# Reading substitutions in a minibinder against acyl-coenzyme A thioesterase 13

The starting design is a 75-residue minibinder that lays two helices against acyl-coenzyme A thioesterase 13 from Mortierellaceae. All structures and binding effects described here are computed predictions rather than measurements.

Target sequence: MAALNHCKKVCVSGSSSRTTFLSAGGFDAQALSGLKLISASKGSILCELQVEKQHLNRLGGCHGGLLSTIVDIGGSLAIASEEMHATGVSTDLNVSFVSSAKIGDTLSINSKCDKLGGTLAYTSVEISVGDKVVALGRHTKFVRLAHQQNAKAKESSGSQ

Starting design: MSIKEAREEFEEALLGLQLLSNRPDIAQEAVEFADDVILEEIREAARKNPELRPLASRYLSKIEALRREYRRRNQ

In silico complex, binder last:
Amino acid sequence: MAALNHCKKVCVSGSSSRTTFLSAGGFDAQALSGLKLISASKGSILCELQVEKQHLNRLGGCHGGLLSTIVDIGGSLAIASEEMHATGVSTDLNVSFVSSAKIGDTLSINSKCDKLGGTLAYTSVEISVGDKVVALGRHTKFVRLAHQQNAKAKESSGSQ
Amino acid sequence: MSIKEAREEFEEALLGLQLLSNRPDIAQEAVEFADDVILEEIREAARKNPELRPLASRYLSKIEALRREYRRRNQ
């Protein structure tokens, strides 16, 4: 429960704006407006997104760009679930498009922080509809400076 | 930290800086700042544990070489 609340805060917070990558006006915000955080534990987060008309490519399948954005965000959320507020800078993003998803499907997005090192965090994201794998992603982030930022924030808020 | 742990940390730091420096959309100043932070952390580890000095020296040299390379590419 604590990890889920933290990840929800990362999704919606941002001091100057209370805006996040899910705020109004950005591509990520428009594409992912229906993204729901279902559960989180340390290093693991489950989200869902129902496929709607705006998510489709011209062939009626789920847009590859959407799936790639989900991998990007899912990796960052998995790092955040490790009690990280700042999650770093992407150094690698790889997506394999395995099968299609159609309007009305619910994408299940299972994101894991496979390793949180001092400098690099390695994450994986599996996007599925039921038992059918739709996409598989890997997302690596440079986290050295994020660790500093998180340690600094923890000192200012958590000294008892 | 153990020598084994330090080797893993320093190797990851070198890899991370290399990957960061290869991003076309990252400003050189940001890479240099991250570089400076990591160099100082390696120096501090060697100050705290003299057994790490040979290892730290090797990685400081490798990171300085990487710094020269990406500076040259971006000139």

On the binder's first helix, Glu12 rests against target Thr119 and Leu120 and hydrogen-bonds to the latter's backbone. Binder Leu15 meets target Leu120, binder Leu19 meets target Thr91, and binder Leu17 and Leu20 flank target Phe142, with Leu20 also reaching target Val89. In the following loop, binder Arg23 hydrogen-bonds to the backbone of target Ser90.

On the second helix, Phe33 touches target Leu145, and Ala34 sits against target Phe142 and Leu145. Binder Ile38 leans on target Arg144, which forms a salt bridge with binder Glu41.

## 1. L19F

For L19F, the model expects binding to fall. Binder Leu19 rests on Thr91 in a target strand, and the phenylalanine design cannot be placed reliably. A rigid ring may be too bulky for this spot. The starting design remains the running best.

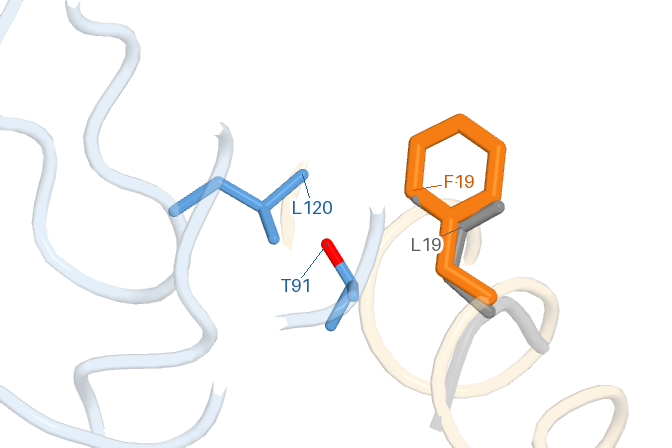
L19F is shown near target Thr91 and Leu120, with the old side chain gray, the new one orange and target residues blue. Only one of the repeated predictions is pictured each time, with dashes for its possible hydrogen bonds; the text follows the consensus of the predictions, so the two can differ.

## 2. E12T+E41L

Set against the running best, E12T+E41L has inferior predicted binding. Its pose is uncertain, but threonine probably cannot reach the target Leu120 backbone as Glu12 does, and leucine cannot form a salt bridge with target Arg144. Either loss could matter, and neither substitution is kept.

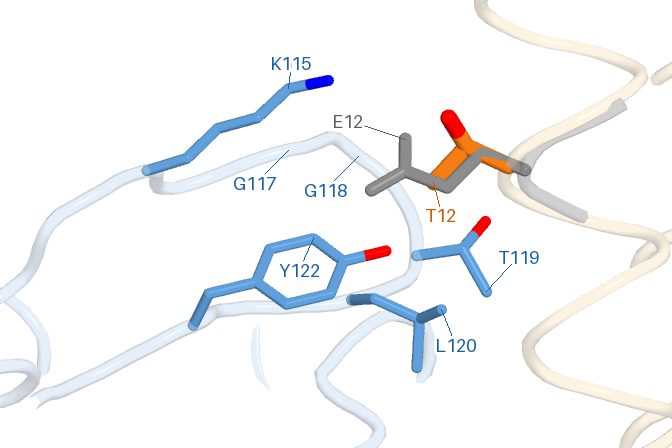
E12T is laid onto the earlier design's pose, near target Lys115, Gly117, Gly118, Thr119, Leu120 and Tyr122.

## 3. E12D

Engagement of the target is predicted to wane with E12D. Aspartate keeps the charge of binder Glu12 but is one carbon shorter. No dependable pose emerges, though the result suggests that reaching the target backbone at Leu120 takes length as well as an acidic group. Glu12 stays.

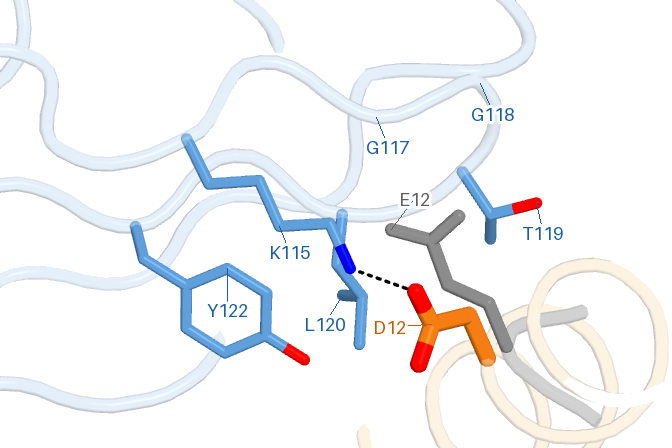
E12D appears beside target Lys115, Tyr122 and the stretch from Gly117 to Leu120.

## 4. A30Y

Relative to the running best, A30Y makes a far better predicted binder. Ala30, on the second helix, has no steady contact with the target, whereas tyrosine reaches target Val89 and Leu145. Its ring plausibly covers hydrophobic surface that a methyl group leaves open. Binder Glu12 also gains a hydrogen bond to the backbone of target Thr119. This design becomes the running best.

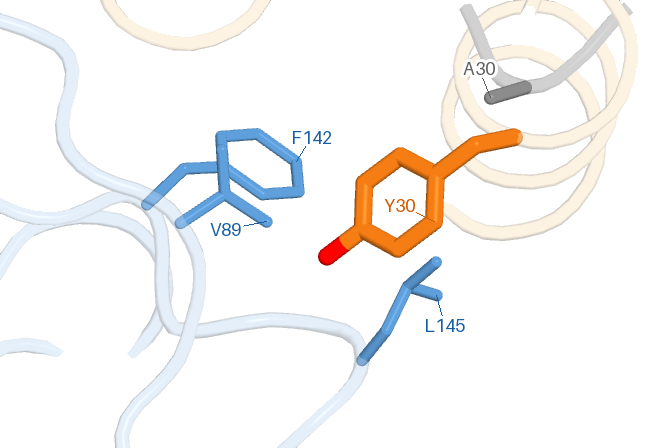
A30Y is shown with target Val89, Phe142 and Leu145.

## 5. F33E

The computed reading of F33E is a probable gain in affinity. Both side chains lie against target Leu145, so the contacts do not explain the difference. Glutamate may suit a partly exposed position, where its carbon stem can touch the leucine while its charge faces water. F33E is carried forward with A30Y.

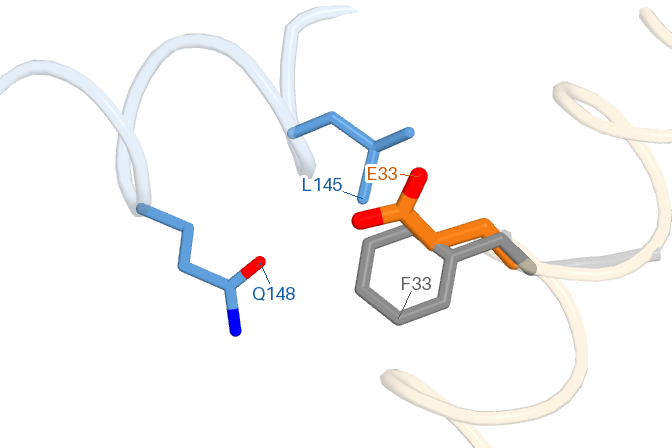
F33E is shown beside target Leu145 and Gln148.

## 6. D35F+E41D

With D35F+E41D, binding is expected to rise. Binder position 35, on the second helix, makes no lasting target contact before or after. Asp41 keeps the salt bridge to target Arg144 while giving up the packing that Glu41 has against it. A shorter acid might hold the bridge with less flexibility, but neither substitution is tested alone, so neither can take the credit. Both join the running best.

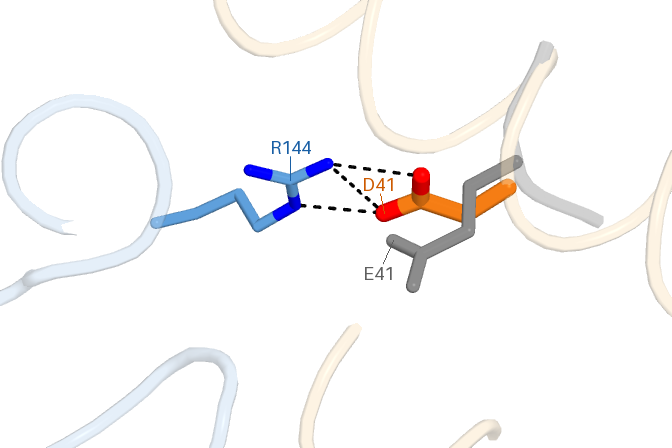
E41D is shown with target Arg144.

## 7. E12K+L17P

Compared with the running best, E12K+L17P is far inferior in modelled binding. By now, binder Glu12 forms a salt bridge with target Lys115 and hydrogen-bonds to the backbone of target Gly118, Thr119 and Leu120, while binder Leu17 touches target Phe142. The new design has no reliable placement. Lysine reverses the charge and proline tends to break helices, so either could be responsible. Both are dropped.

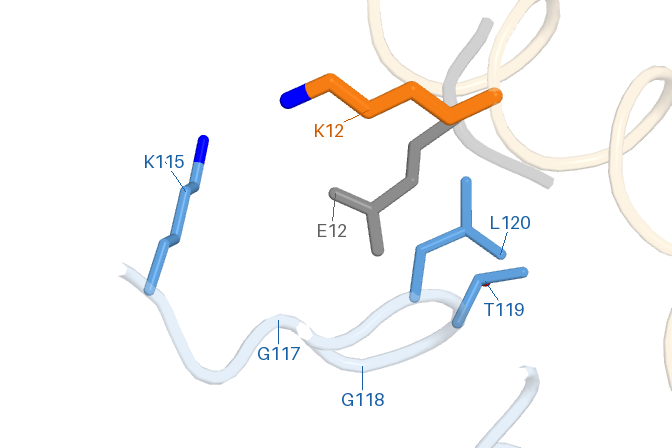
E12K appears with target Lys115 and the stretch from Gly117 to Leu120.

## 8. S2T

Predicted engagement persists essentially unchanged with S2T. Neither serine nor threonine makes steady target contact from this loop at the binder's amino terminus, which fits a neutral result. The running best keeps Ser2.

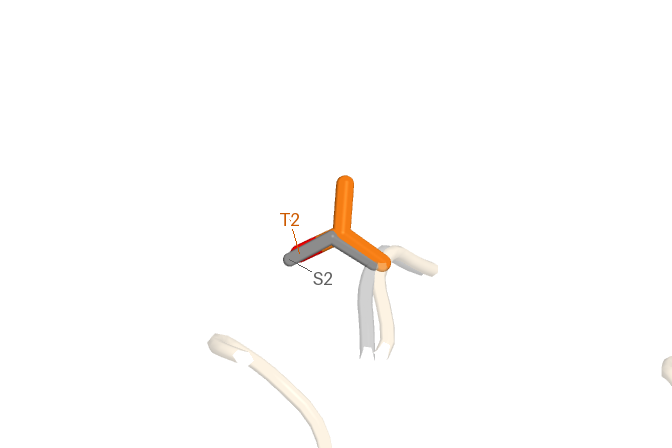
S2T is shown with no target residue close enough to draw.

## 9. L19I+I38D

L19I+I38D yields a far poorer predicted binder than the running best. Binder Leu19 touches target Thr91, and binder Ile38 lies against target Phe142 and Arg144; where their replacements sit is unclear. Aspartate might seem a good partner for arginine, but burying a charge beside phenylalanine is probably costly. Isoleucine's different branching at position 19 may contribute too. The pair is set aside.

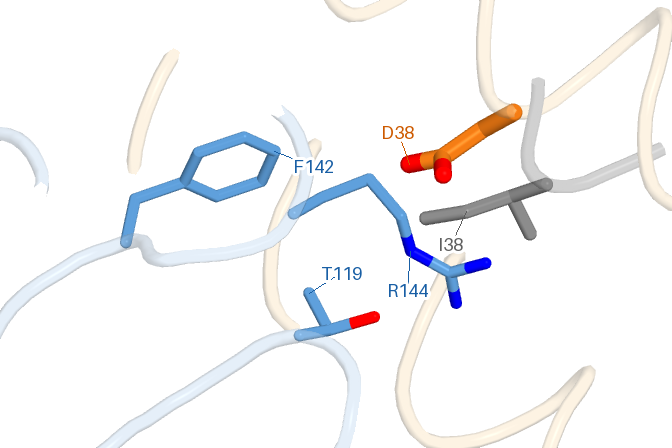
I38D is shown among target Thr119, Phe142 and Arg144.

## 10. G16I+L20V

The prediction for G16I+L20V is probably a large loss in affinity. On the first helix, Gly16 only grazes target Thr119, Leu120 and Phe142, while Leu20 rests on that same phenylalanine. The model settles on no trustworthy arrangement. Isoleucine could crowd the target and valine could fall short of it, but their effects cannot be separated here. Neither is retained.

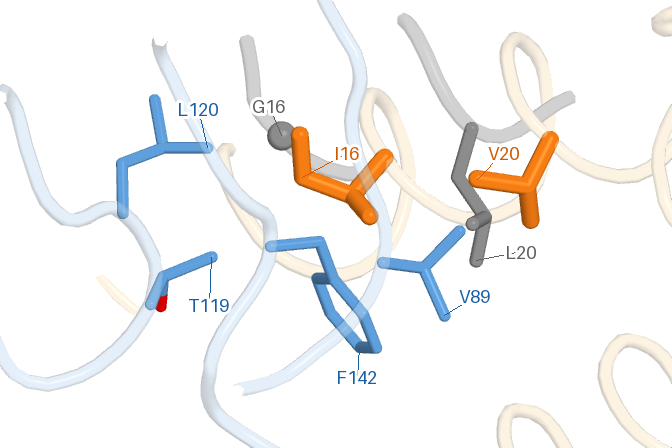
G16I+L20V is shown with target Val89, Thr119, Leu120 and Phe142.

## 11. R23K

For R23K, the model expects binding to hold. Arginine's hydrogen bond from the binder loop to the target Ser90 backbone gives way to lysine packing against target Ser90 and Thr91. Binder Ile26 also loses touch with target Val89. These changes may roughly cancel, and Arg23 stays.

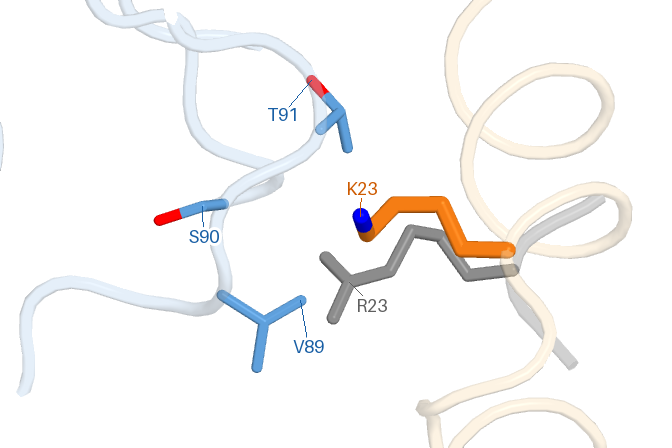
R23K appears beside target Val89, Ser90 and Thr91.

## 12. V37A

Set against the running best, V37A is about equal in predicted binding. Val37, on the second helix, contacts target Arg144 and Leu145, and alanine keeps only the arginine contact. Binder Glu33 gains a hydrogen bond to target Gln148, which may compensate, or the lost packing may simply matter little. Val37 is kept.

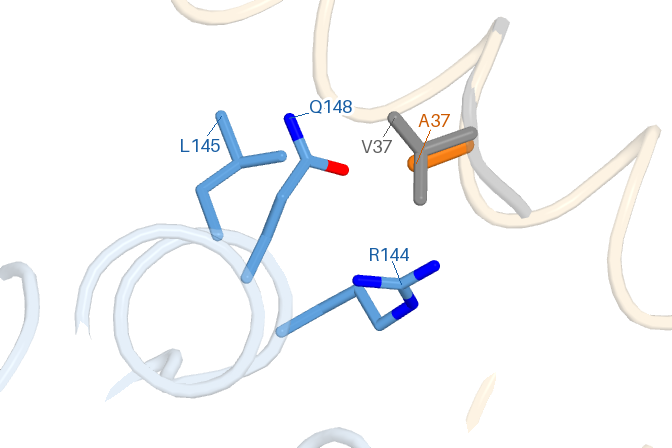
V37A is shown with target Arg144, Leu145 and Gln148.

## 13. A34M+I38Q

Modelled engagement wanes sharply with A34M+I38Q. Met34 keeps alanine's contact with target Phe142 and adds target Leu145, but binder Glu33 and Val37 both lose that leucine. Gln38 stays against target Arg144 and trades isoleucine's packing on target Phe142 for a hydrogen bond to target Thr119. Methionine may displace its neighbours, or glutamine may be too polar here. Neither is carried forward.

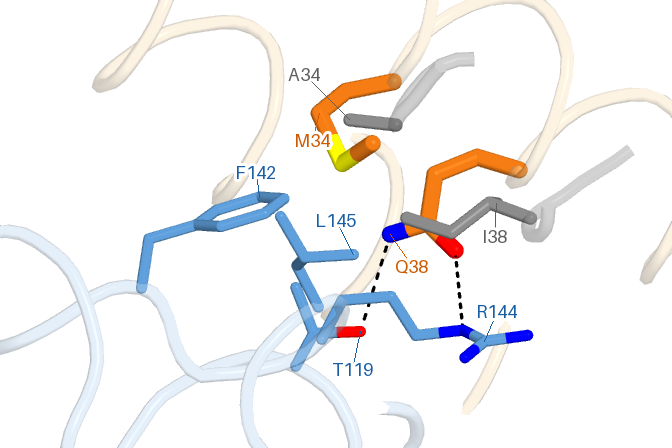
A34M+I38Q is shown with target Thr119, Phe142, Arg144 and Leu145.

## 14. V37Y

Relative to the running best, V37Y makes a poorer predicted binder. Tyrosine keeps valine's contact with target Leu145 but exchanges target Arg144 for Gln148. Farther away, binder Glu12 picks up target Gly117 and loses its salt bridge to target Lys115. The large ring may shift how the whole binder sits, and valine remains.

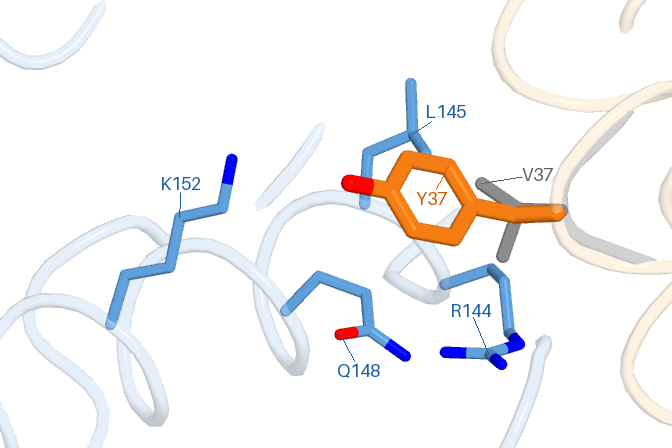
V37Y appears near target Arg144, Leu145, Gln148 and Lys152.

## 15. G16Y

G16Y reads as a probable large loss in computed affinity. Binder Gly16 faces target Thr119, Leu120 and Phe142 with only slight contact, and no convincing pose is found for tyrosine. What looks like an empty space may be a point of close approach with no room for a ring. Gly16 stays.

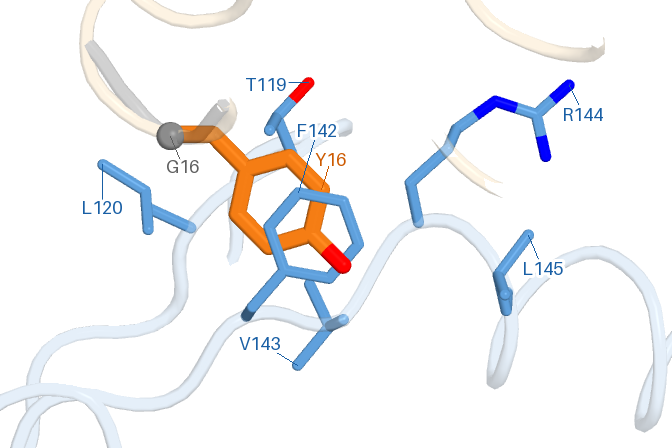
G16Y is laid onto the earlier design's pose, near target Thr119, Leu120 and Phe142 through Leu145.

## 16. V37L

With V37L, binding is expected to stay about level. Leucine preserves valine's contacts with target Arg144 and Leu145 and extends to target Gln148. Together with the alanine design, this suggests that modest changes in aliphatic size matter little here. The running best is unchanged.

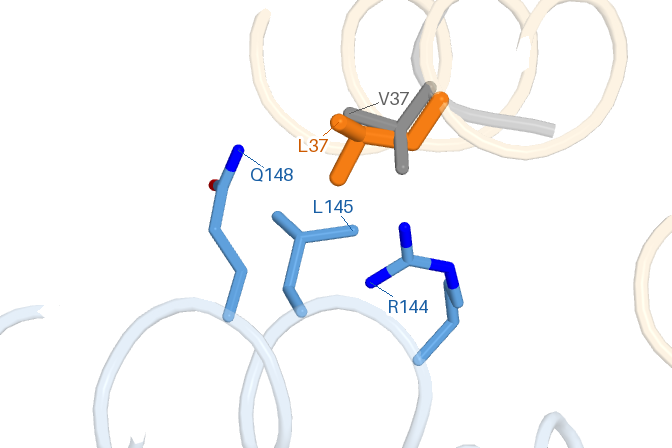
V37L is shown beside target Arg144, Leu145 and Gln148.

## 17. G16S

Against the running best, G16S shows far inferior predicted binding. Serine presses on target Leu120 and Phe142, which glycine only brushes, and binder Tyr30 gains contact with that phenylalanine. However, binder Glu12 loses its hydrogen bond to the target Gly118 backbone and its packing on target Thr119, and binder Ile38 parts from target Arg144. Even a small side chain seems to wedge the surfaces apart, so glycine is retained.

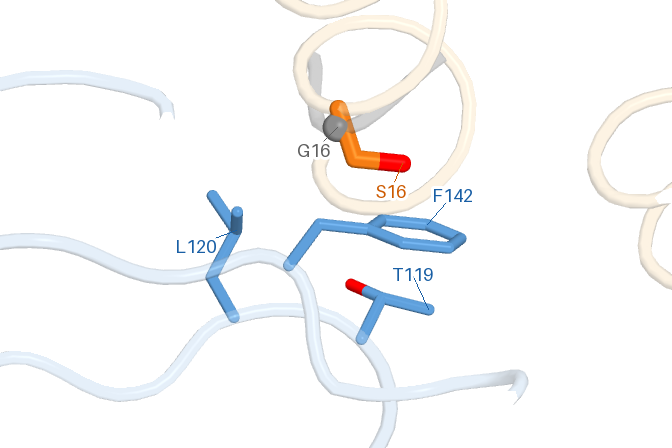
G16S is shown with target Thr119, Leu120 and Phe142.

## 18. L19V

Engagement is predicted to weaken with L19V. Valine touches target Thr91 as leucine does, so the contacts alone give no explanation. Since phenylalanine also fares worse, leucine's particular shape may fit best, and it also favors a helix more than valine does. Leu19 stays.

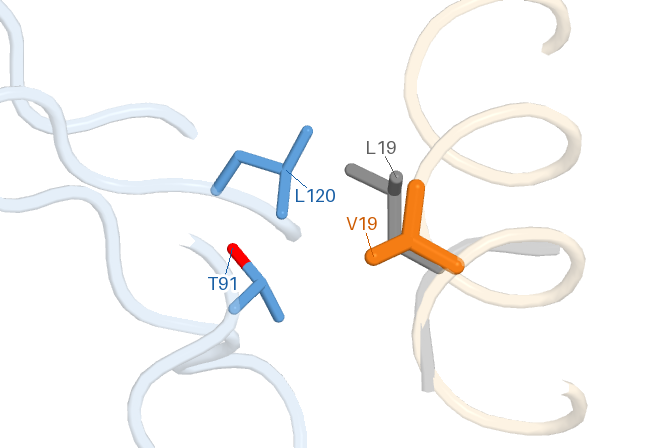
L19V appears beside target Thr91 and Leu120.

## The overall best design

The best design is design 6, which carries A30Y+F33E+D35F+E41D. It is predicted to bind far better than the start, and its interface is modelled with confidence.

Final sequence: MSIKEAREEFEEALLGLQLLSNRPDIAQEYVEEAFDVILEDIREAARKNPELRPLASRYLSKIEALRREYRRRNQ

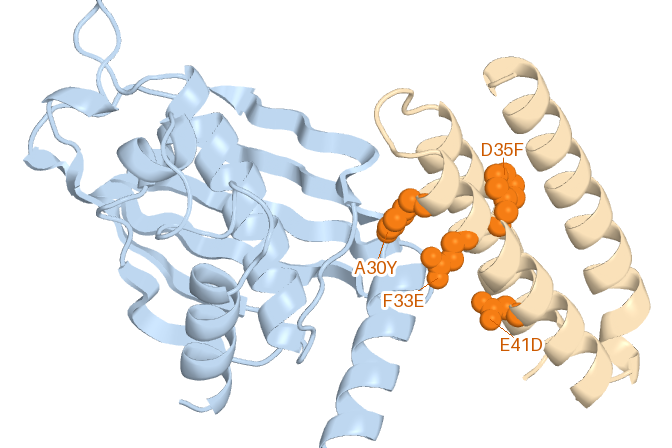
The whole final complex shows the target in pale blue and the binder in pale orange, with side chains that differ from the start as orange spheres.

## What this target wants from a binder

On the binder's first helix, the predictions favor glutamate at position 12, long enough to reach target Lys115 and the backbone from Gly118 to Leu120. They favor glycine at 16, where even serine is costly, and leucine at 19 against target Thr91. Binder leucines 15, 17 and 20 cover target Leu120 and Phe142, although none is tested alone.

On the second helix, the largest predicted gain comes from tyrosine at 30, spanning target Val89 and Leu145. Glutamate is preferred to phenylalanine at 33. Paired substitutions suggest, less firmly, keeping a small residue at 34, a hydrophobic one at 38 beside target Phe142, and an acid at 41 facing target Arg144. Binder position 37 accepts alanine, valine or leucine, and loop position 23 accepts arginine or lysine.

The predictions argue against shortening binder Glu12, adding a side chain at 16, swapping Leu19 for phenylalanine or valine, and placing tyrosine at 37. Charge reversal at 12, proline at 17 and polar residues at 38 also look unfavorable, though each appears only alongside another substitution.